# Fitting an antibody to a DUF1878 family protein

The site on this bacterial DUF1878 family protein mixes charged, polar and greasy side chains across helices and a loop. A binder has to cover the greasy parts while compensating any polar group that it strips of water.

Target sequence: MGLEQEIKKLKYHQKLMLTMFLNDDPEKFAFYHQIINFDLDEQAEKSILNIISLFNKRLSKNDNFNFEKDYFNSIGLKVIYDYNLNPTIEEYESYLEEIGIPMNSKYLLMAINKQNESDDACQYLLEQYNKK

Starting antibody Fv, heavy (VH) and light (VL): VH: QVQLVQSGAEVKKPGASVKVSCKASGYTFTKYQIEWVRQAPRQGLEWMGEIWPKSGKIRLNQKFKDRVTMTRDTSTSTVYMELSSLRSEDTAVYYCARGDPRTGDVYWGQGTLVTVSS VL: DIVMTQTPLSLSVTPGQPASISCRSSQSPLFWLASLYFYWYLHKPGQPPQLLIYEASKRASGVPDRFSGSGSGTDFTLKISRVEAEDVGVYYCMQAFQAPHTFGGGTKVEIK

In silico complex, binder last:
């Protein structure tokens, strides 16, 4: 079990590194670099990106959460779908803790924002960190 | 109020194992990672690894990967570092530490002296 | 592994005078993230290590403003504007960008 999981992780990391090597600007893949550097797997990546997608939908008042509901139900994570409630760093950090993400929550947002060439939810949450 | 209290000093023979405990209090135990750092006499600081108490996920210094294990018990808010196949050069003070990602603050245990002698 | 090279290895300072410690990493891993995972510690005899600086330049809670950190990439500096008797100890730089996290070899600061 441990060996099979380690091989799967190595193959995924190899895929990410090949993507980085095909690009002359490794800073464009800052989030993928964090995935590799903190030894995260594909499920962790999906969970993080779906949390950010949820926040972007709430901030833009998009009420179509079908993908997010299916995903979060599948992993047993209870999240807020009310677009009248703006995301907070406390909410964001509670989701990361629940799914067990072992990295600095602020730096994770910085990496996602950099790789996406700007992300509204990441910027919104980063402003909250900067006020504290 | 944040406090890390480590187990007491130990004397071991070469080839034995040692398990050092670090009991956390004053905060939500599962919210923050715990790191282990050691210092041998007249030497610098050396990072051994870290554990995330919620998941139990660890990252280890490759130098120690075959000899070190880190575990936790969330019911007692305690992390453990076990070093096996002890050598004389493993004589050191072992520290646990907790960081705070929001403020950058770090809280240290008092240290545990492990002496390996024949 | 990233090797952190500190200079000088020791420093003898007249009280009230400035001190400067340099730390250089053996690799230039990532330009924009390197300083976020860069730390300065003070280790006084008989005490656990004490965090002074995080994110290369931010002072930890309770650290006097006579301590300042700067630098990016591979070159980092800790400055003490006016050394006091309580500043005696061994100073370590540390990177936590890549596992294994690594410390510099230390700089012993003493009062003349």

All structures and binding outcomes here are computed predictions, not measurements. Antibody residues are marked heavy or light, and numbering is sequential along each chain. Each design is made from, and compared with, the best so far, called the template.

## Heavy CDR2 and the light-chain loops

Problem 1. Is heavy R59S together with light L36I harmful or helpful?

Solution. Harmful, the prediction says. In the template, heavy R59 hydrogen-bonds to the backbone of target N37 and rests on target F38, while light L36 lies against target Y107 and M110. The design cannot be placed reliably on the target. Serine's short reach or isoleucine's different branching could be responsible.

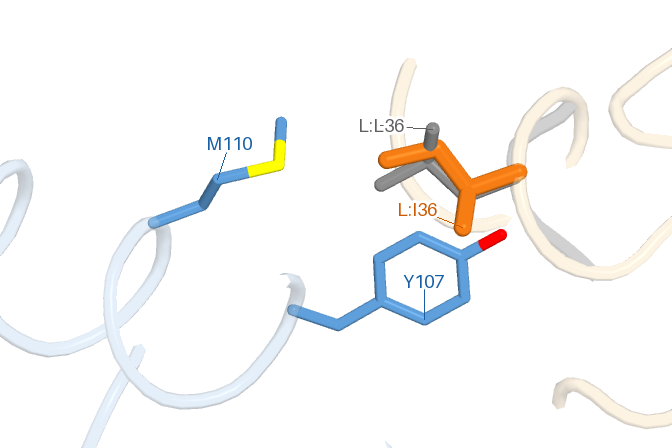
Light L36I, overlaid on the template's pose near target Y107 and M110, with the old side chain gray, the new one orange and target residues blue. These views use one predicted model apiece and draw its polar contacts as dashes; some don't hold up in repeat predictions, and the text doesn't count them.

Problem 2. Claim: the heavy W52F design and the template are predicted to bind about equally. True or false?

Solution. False; the design is predicted to bind worse. Heavy W52 covers P102 and M103 in the target's loop. No dependable complex emerges with phenylalanine, whose smaller ring may cover too little of this nonpolar patch.

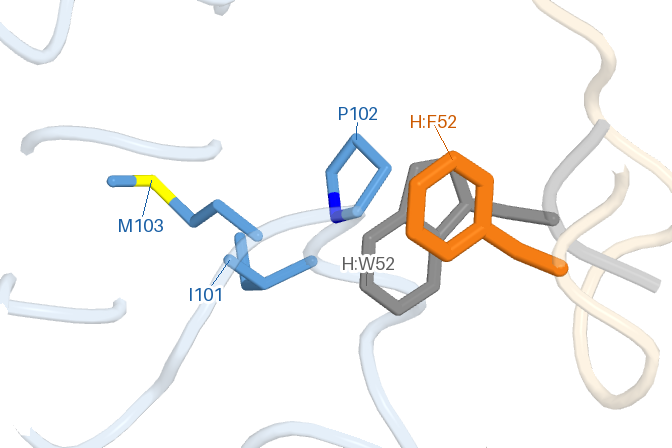
Heavy W52F beside target I101, P102 and M103.

Problem 3. Could you say whether light F31L is favourable for binding?

Solution. It is predicted to be neutral, so the template stays. Neither side chain keeps a steady contact with the target, which may be why the exchange matters little.

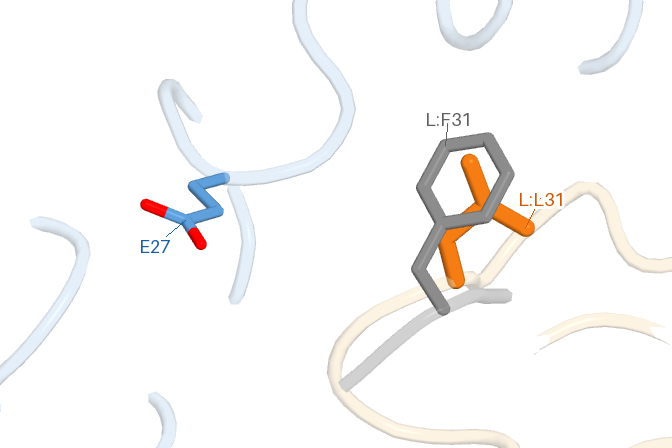
Light F31L near target E27.

Problem 4. Does light Q98R help or harm?

Solution. It is expected to harm. Light Q98 only grazes target N37, and the design's placement is uncertain, so the contacts do not explain the loss.

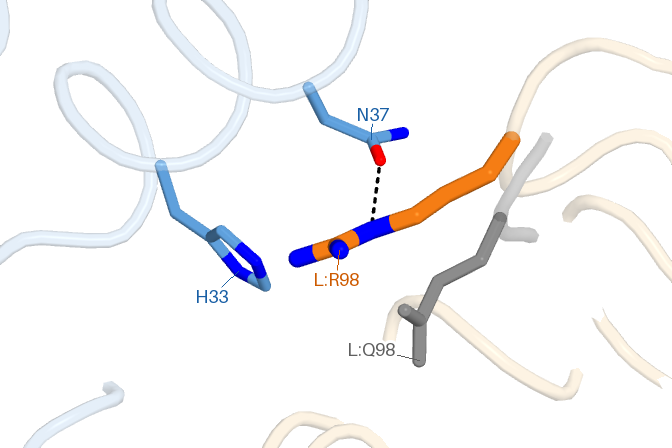
Light Q98R with target H33 and N37.

Problem 5. True or false: light L30N with light F97T leaves predicted binding about the same?

Solution. False; it is predicted to weaken. Both original side chains lean on target H33, and the light F97 backbone hydrogen-bonds to target N37. Smaller, more polar replacements plausibly cover the histidine less well, but there is no reliable structure, and their effects cannot be separated.

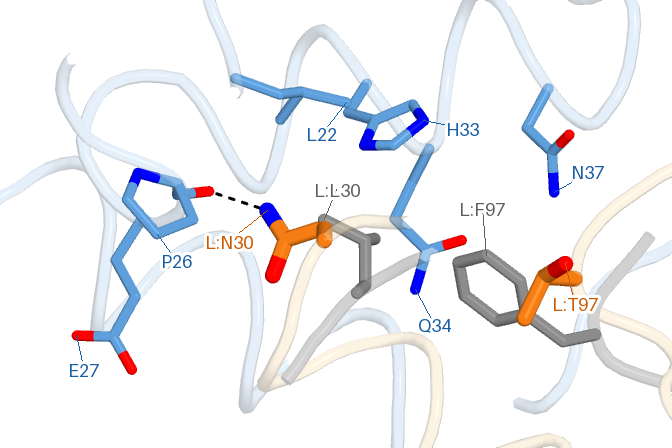
Light L30N and F97T with target L22, P26, E27, H33, Q34 and N37.

## The acidic helix and the neighbouring loop

Problem 6. Would you call heavy K31R with heavy K57I a favourable change?

Solution. Yes, with a large predicted gain, and this design becomes the template. Heavy K31 simply rested against target E97, whereas arginine forms salt bridges with target E90, E93 and E97. Its broad guanidinium group suits clustered carboxylates.

Heavy position 57 leaves target D39, giving up a backbone hydrogen bond, and settles its isoleucine on target P102. Heavy R59 gains hydrogen bonds to the backbones of target F38 and P102, while light W32 loses touch with target A111. The credit belongs to the pair of substitutions.

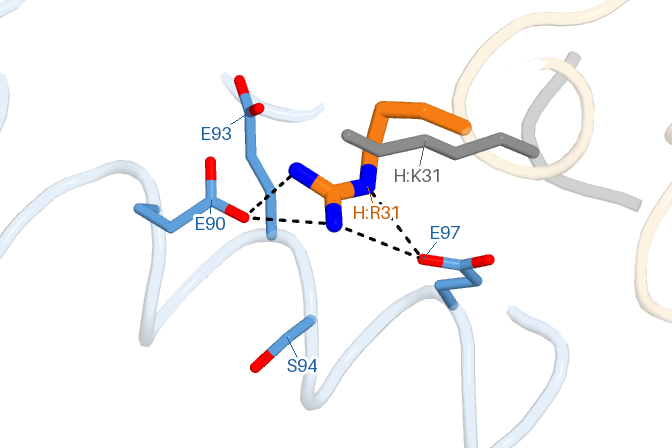
Heavy K31R among target E90, E93, S94 and E97.

Problem 7. Is heavy I57R harmful or helpful?

Solution. Very harmful, by prediction. Arginine abandons target P102 to hydrogen-bond with the backbone of target D39, much as lysine did. Heavy R59 loses its new backbone bonds, and heavy R31 its bridge to target E90. Nonpolar contact with the proline seems more valuable here than the polar alternative.

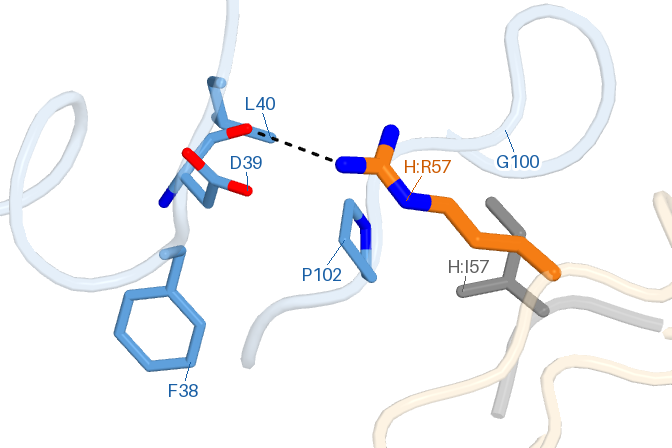
Heavy I57R with target F38, D39, L40, G100 and P102.

## Around target Y107 and P102

Problem 8. Claim: light Y37V with light E55D matches the template in predicted binding. True or false?

Solution. False; modelled binding is far worse. Light Y37 hydrogen-bonds to target Q34 and nestles against target F38 and Y107. Light E55 forms a salt bridge with target K106 and a hydrogen bond with target Y107. Either shorter replacement may fail to reach its partners, though no trustworthy structure shows this.

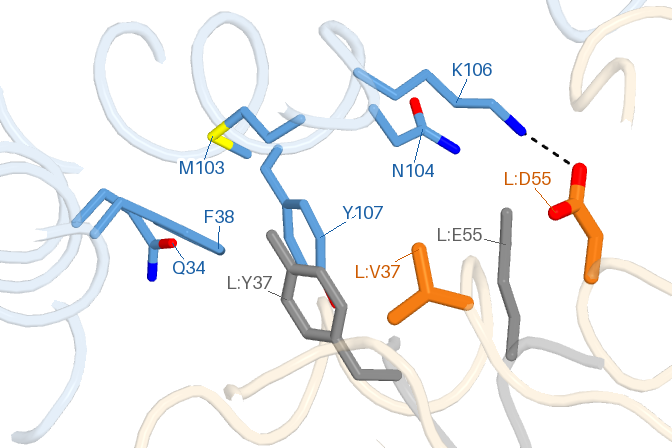
Light Y37V and E55D with target Q34, F38, M103, N104, K106 and Y107.

Problem 9. Could you say whether heavy R31N with heavy I57Y is favourable?

Solution. No, it is predicted to be strongly unfavourable. Neutral asparagine loses arginine's salt bridges and only brushes target E97. Tyrosine still meets target P102, but heavy W52 loses target M103 and heavy R59 loses its bond to target F38. Lost charge and added bulk could both contribute.

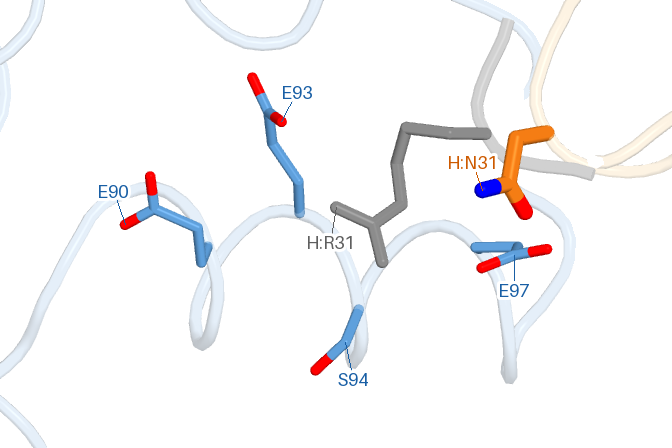
Heavy R31N facing target E90, E93, S94 and E97.

Problem 10. On the present template, does heavy W52F help or harm?

Solution. It harms predicted binding greatly. Phenylalanine keeps target P102 but loses target M103. Heavy I57 also slips off target P102, and heavy R31 loses its bridge to target E90. The larger indole probably helps to seat the other heavy-chain contacts.

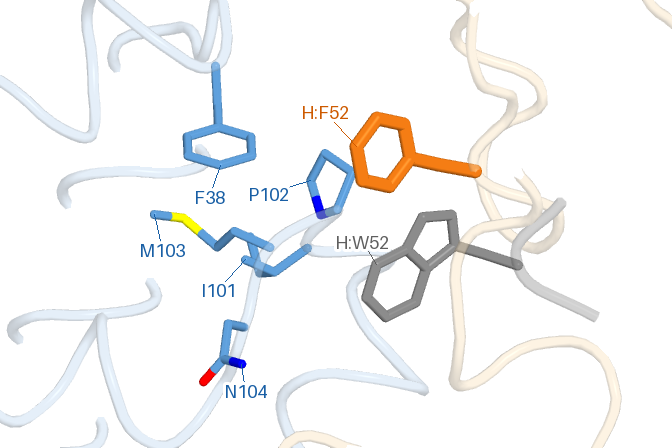
Heavy W52F with target F38, I101, P102, M103 and N104.

Problem 11. True or false: the light L36V design is expected to bind about as well as the template?

Solution. False; it is expected to bind far worse. Light L36 contacts target Y107 and M110, and its backbone hydrogen-bonds to that tyrosine. Valine yields no convincing complex. It is also hydrophobic, so leucine's length and shape presumably matter.

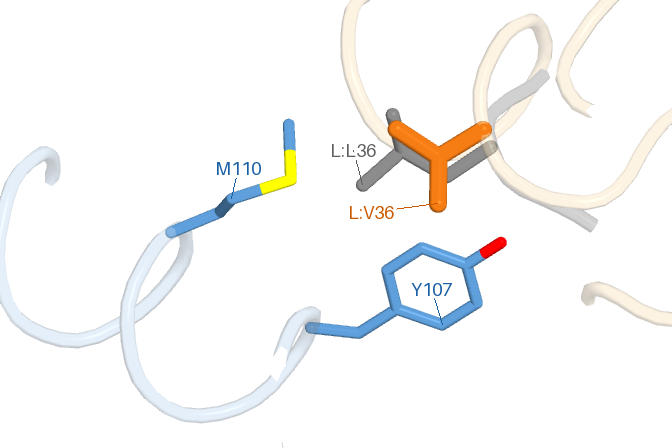
Light L36V beside target Y107 and M110.

## The helix carrying target H33, Q34 and N37

Problem 12. Is light Y37F a favourable change?

Solution. No, the computed loss is large. Only a hydroxyl is removed, so the hydrogen bond from light Y37 to target Q34 is the likely casualty. The ring could in principle still meet target F38 and Y107, but the design's position is unresolved.

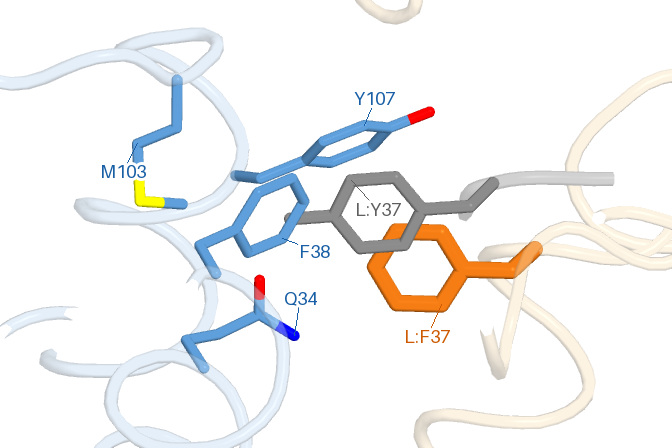
Light Y37F among target Q34, F38, M103 and Y107.

Problem 13. Is light F97D helpful or harmful?

Solution. Severely harmful, as modelled. The backbone hydrogen bond to target N37 survives, but the ring's contact with target H33 and N37 disappears, as does the bridge from heavy R31 to target E90. A new hydrogen bond from light Q98 to target K15 does not compensate. A small carboxylate seems a poor substitute for an aromatic face.

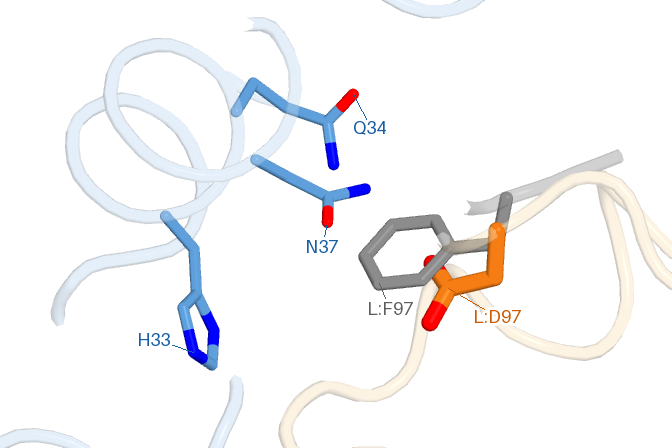
Light F97D with target H33, Q34 and N37.

## The rim and its neighbours

Problem 14. Claim: heavy S55K leaves predicted binding about unchanged. True or false?

Solution. False; predicted binding improves, and this design becomes the template. Serine hardly reaches target G100, whereas lysine lies against it and hydrogen-bonds to the backbone of target E98. Heavy I57 also gains target G100, although heavy R31 loses its bridge to target E93. A long, positive side chain plausibly suits the exposed carbonyls at this helix end.

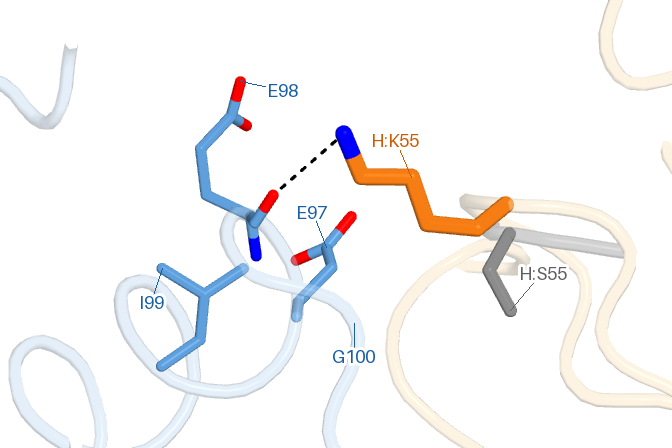
Heavy S55K near target E97, E98, I99 and G100.

Problem 15. Could you say whether light F31P is favourable?

Solution. Yes, it is predicted to be favourable, and it joins the template. Phenylalanine had no lasting contact, and proline only skims target E27. However, the backbones of light W32 and L33 now hydrogen-bond to that glutamate, while light W32 leaves target A30. Since leucine here was neutral, proline probably acts by shaping the loop.

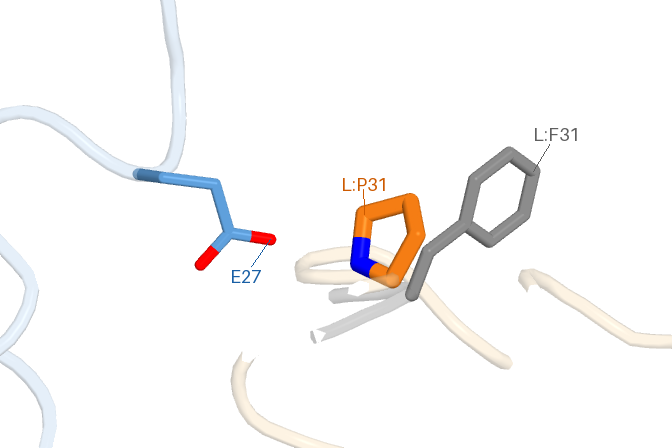
Light F31P beside target E27.

Problem 16. Is light Y39L harmful or helpful?

Solution. Neither, by prediction, and the template stays. Tyrosine makes only glancing contact with target Y107 and leucine makes none that persists, so there is apparently little to lose.

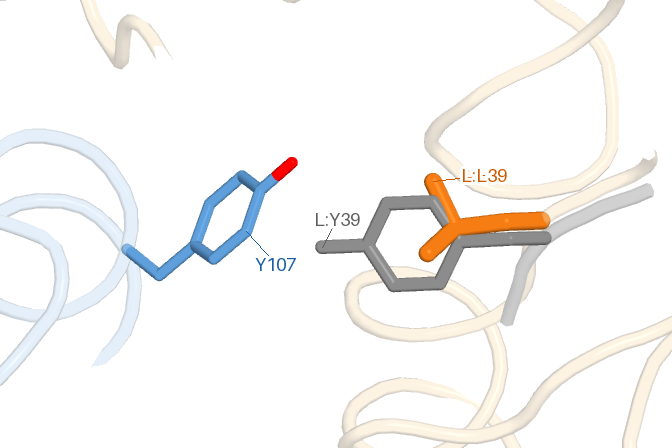
Light Y39L near target Y107.

Problem 17. True or false: heavy R31L with light L36K is predicted to bind about as well as the template?

Solution. False; predicted binding is far worse, with no reliable placement. Leucine cannot replace the salt bridges from heavy R31 to target E90 and E97, and lysine would bring charge to where light L36 meets target Y107 and M110. Either mismatch could account for the loss.

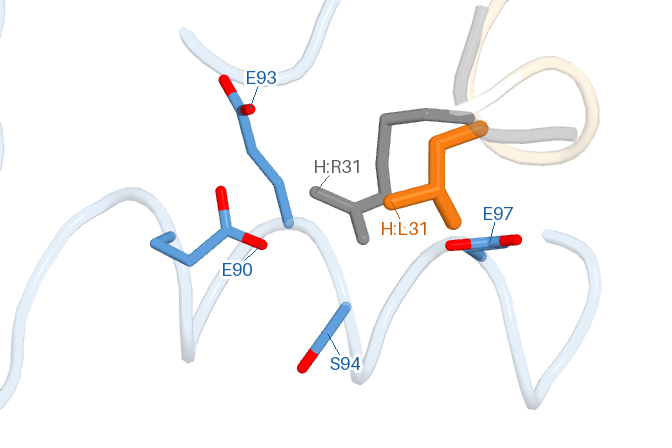
Heavy R31L, overlaid on the template's pose, with target E90, E93, S94 and E97.

## The whole interface

The best design carries heavy K31R, S55K and K57I with light F31P. It is predicted to bind far better than the start, with a confidently modelled interface.

Its sequence: VH: QVQLVQSGAEVKKPGASVKVSCKASGYTFTRYQIEWVRQAPRQGLEWMGEIWPKKGIIRLNQKFKDRVTMTRDTSTSTVYMELSSLRSEDTAVYYCARGDPRTGDVYWGQGTLVTVSS VL: DIVMTQTPLSLSVTPGQPASISCRSSQSPLPWLASLYFYWYLHKPGQPPQLLIYEASKRASGVPDRFSGSGSGTDFTLKISRVEAEDVGVYYCMQAFQAPHTFGGGTKVEIK

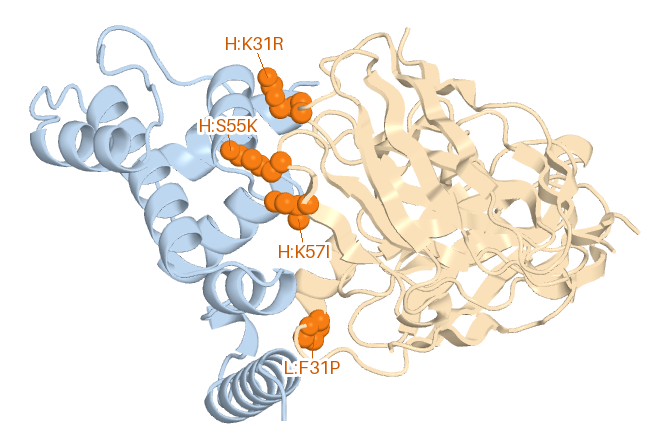
The final complex, with the target pale blue, the antibody pale orange and side chains that differ from the start as orange spheres.

On the heavy chain, the predictions favour positive side chains along the target's acidic helix: arginine at 31, although it is never varied alone, and lysine at 55. Over the target's loop they favour nonpolar cover, with heavy W52 on target P102 and M103, and heavy I57 on the same proline.

On the light chain, they favour leucine at 36 against target Y107 and M110, tyrosine at 37 with its hydroxyl for target Q34, and phenylalanine at 97 against target H33. Proline at light 31 appears to present the neighbouring backbone to target E27.

The predictions argue against shrinking heavy W52 or light L36, removing the light Y37 hydroxyl, putting aspartate at light 97, or putting arginine at heavy 57 or light 98.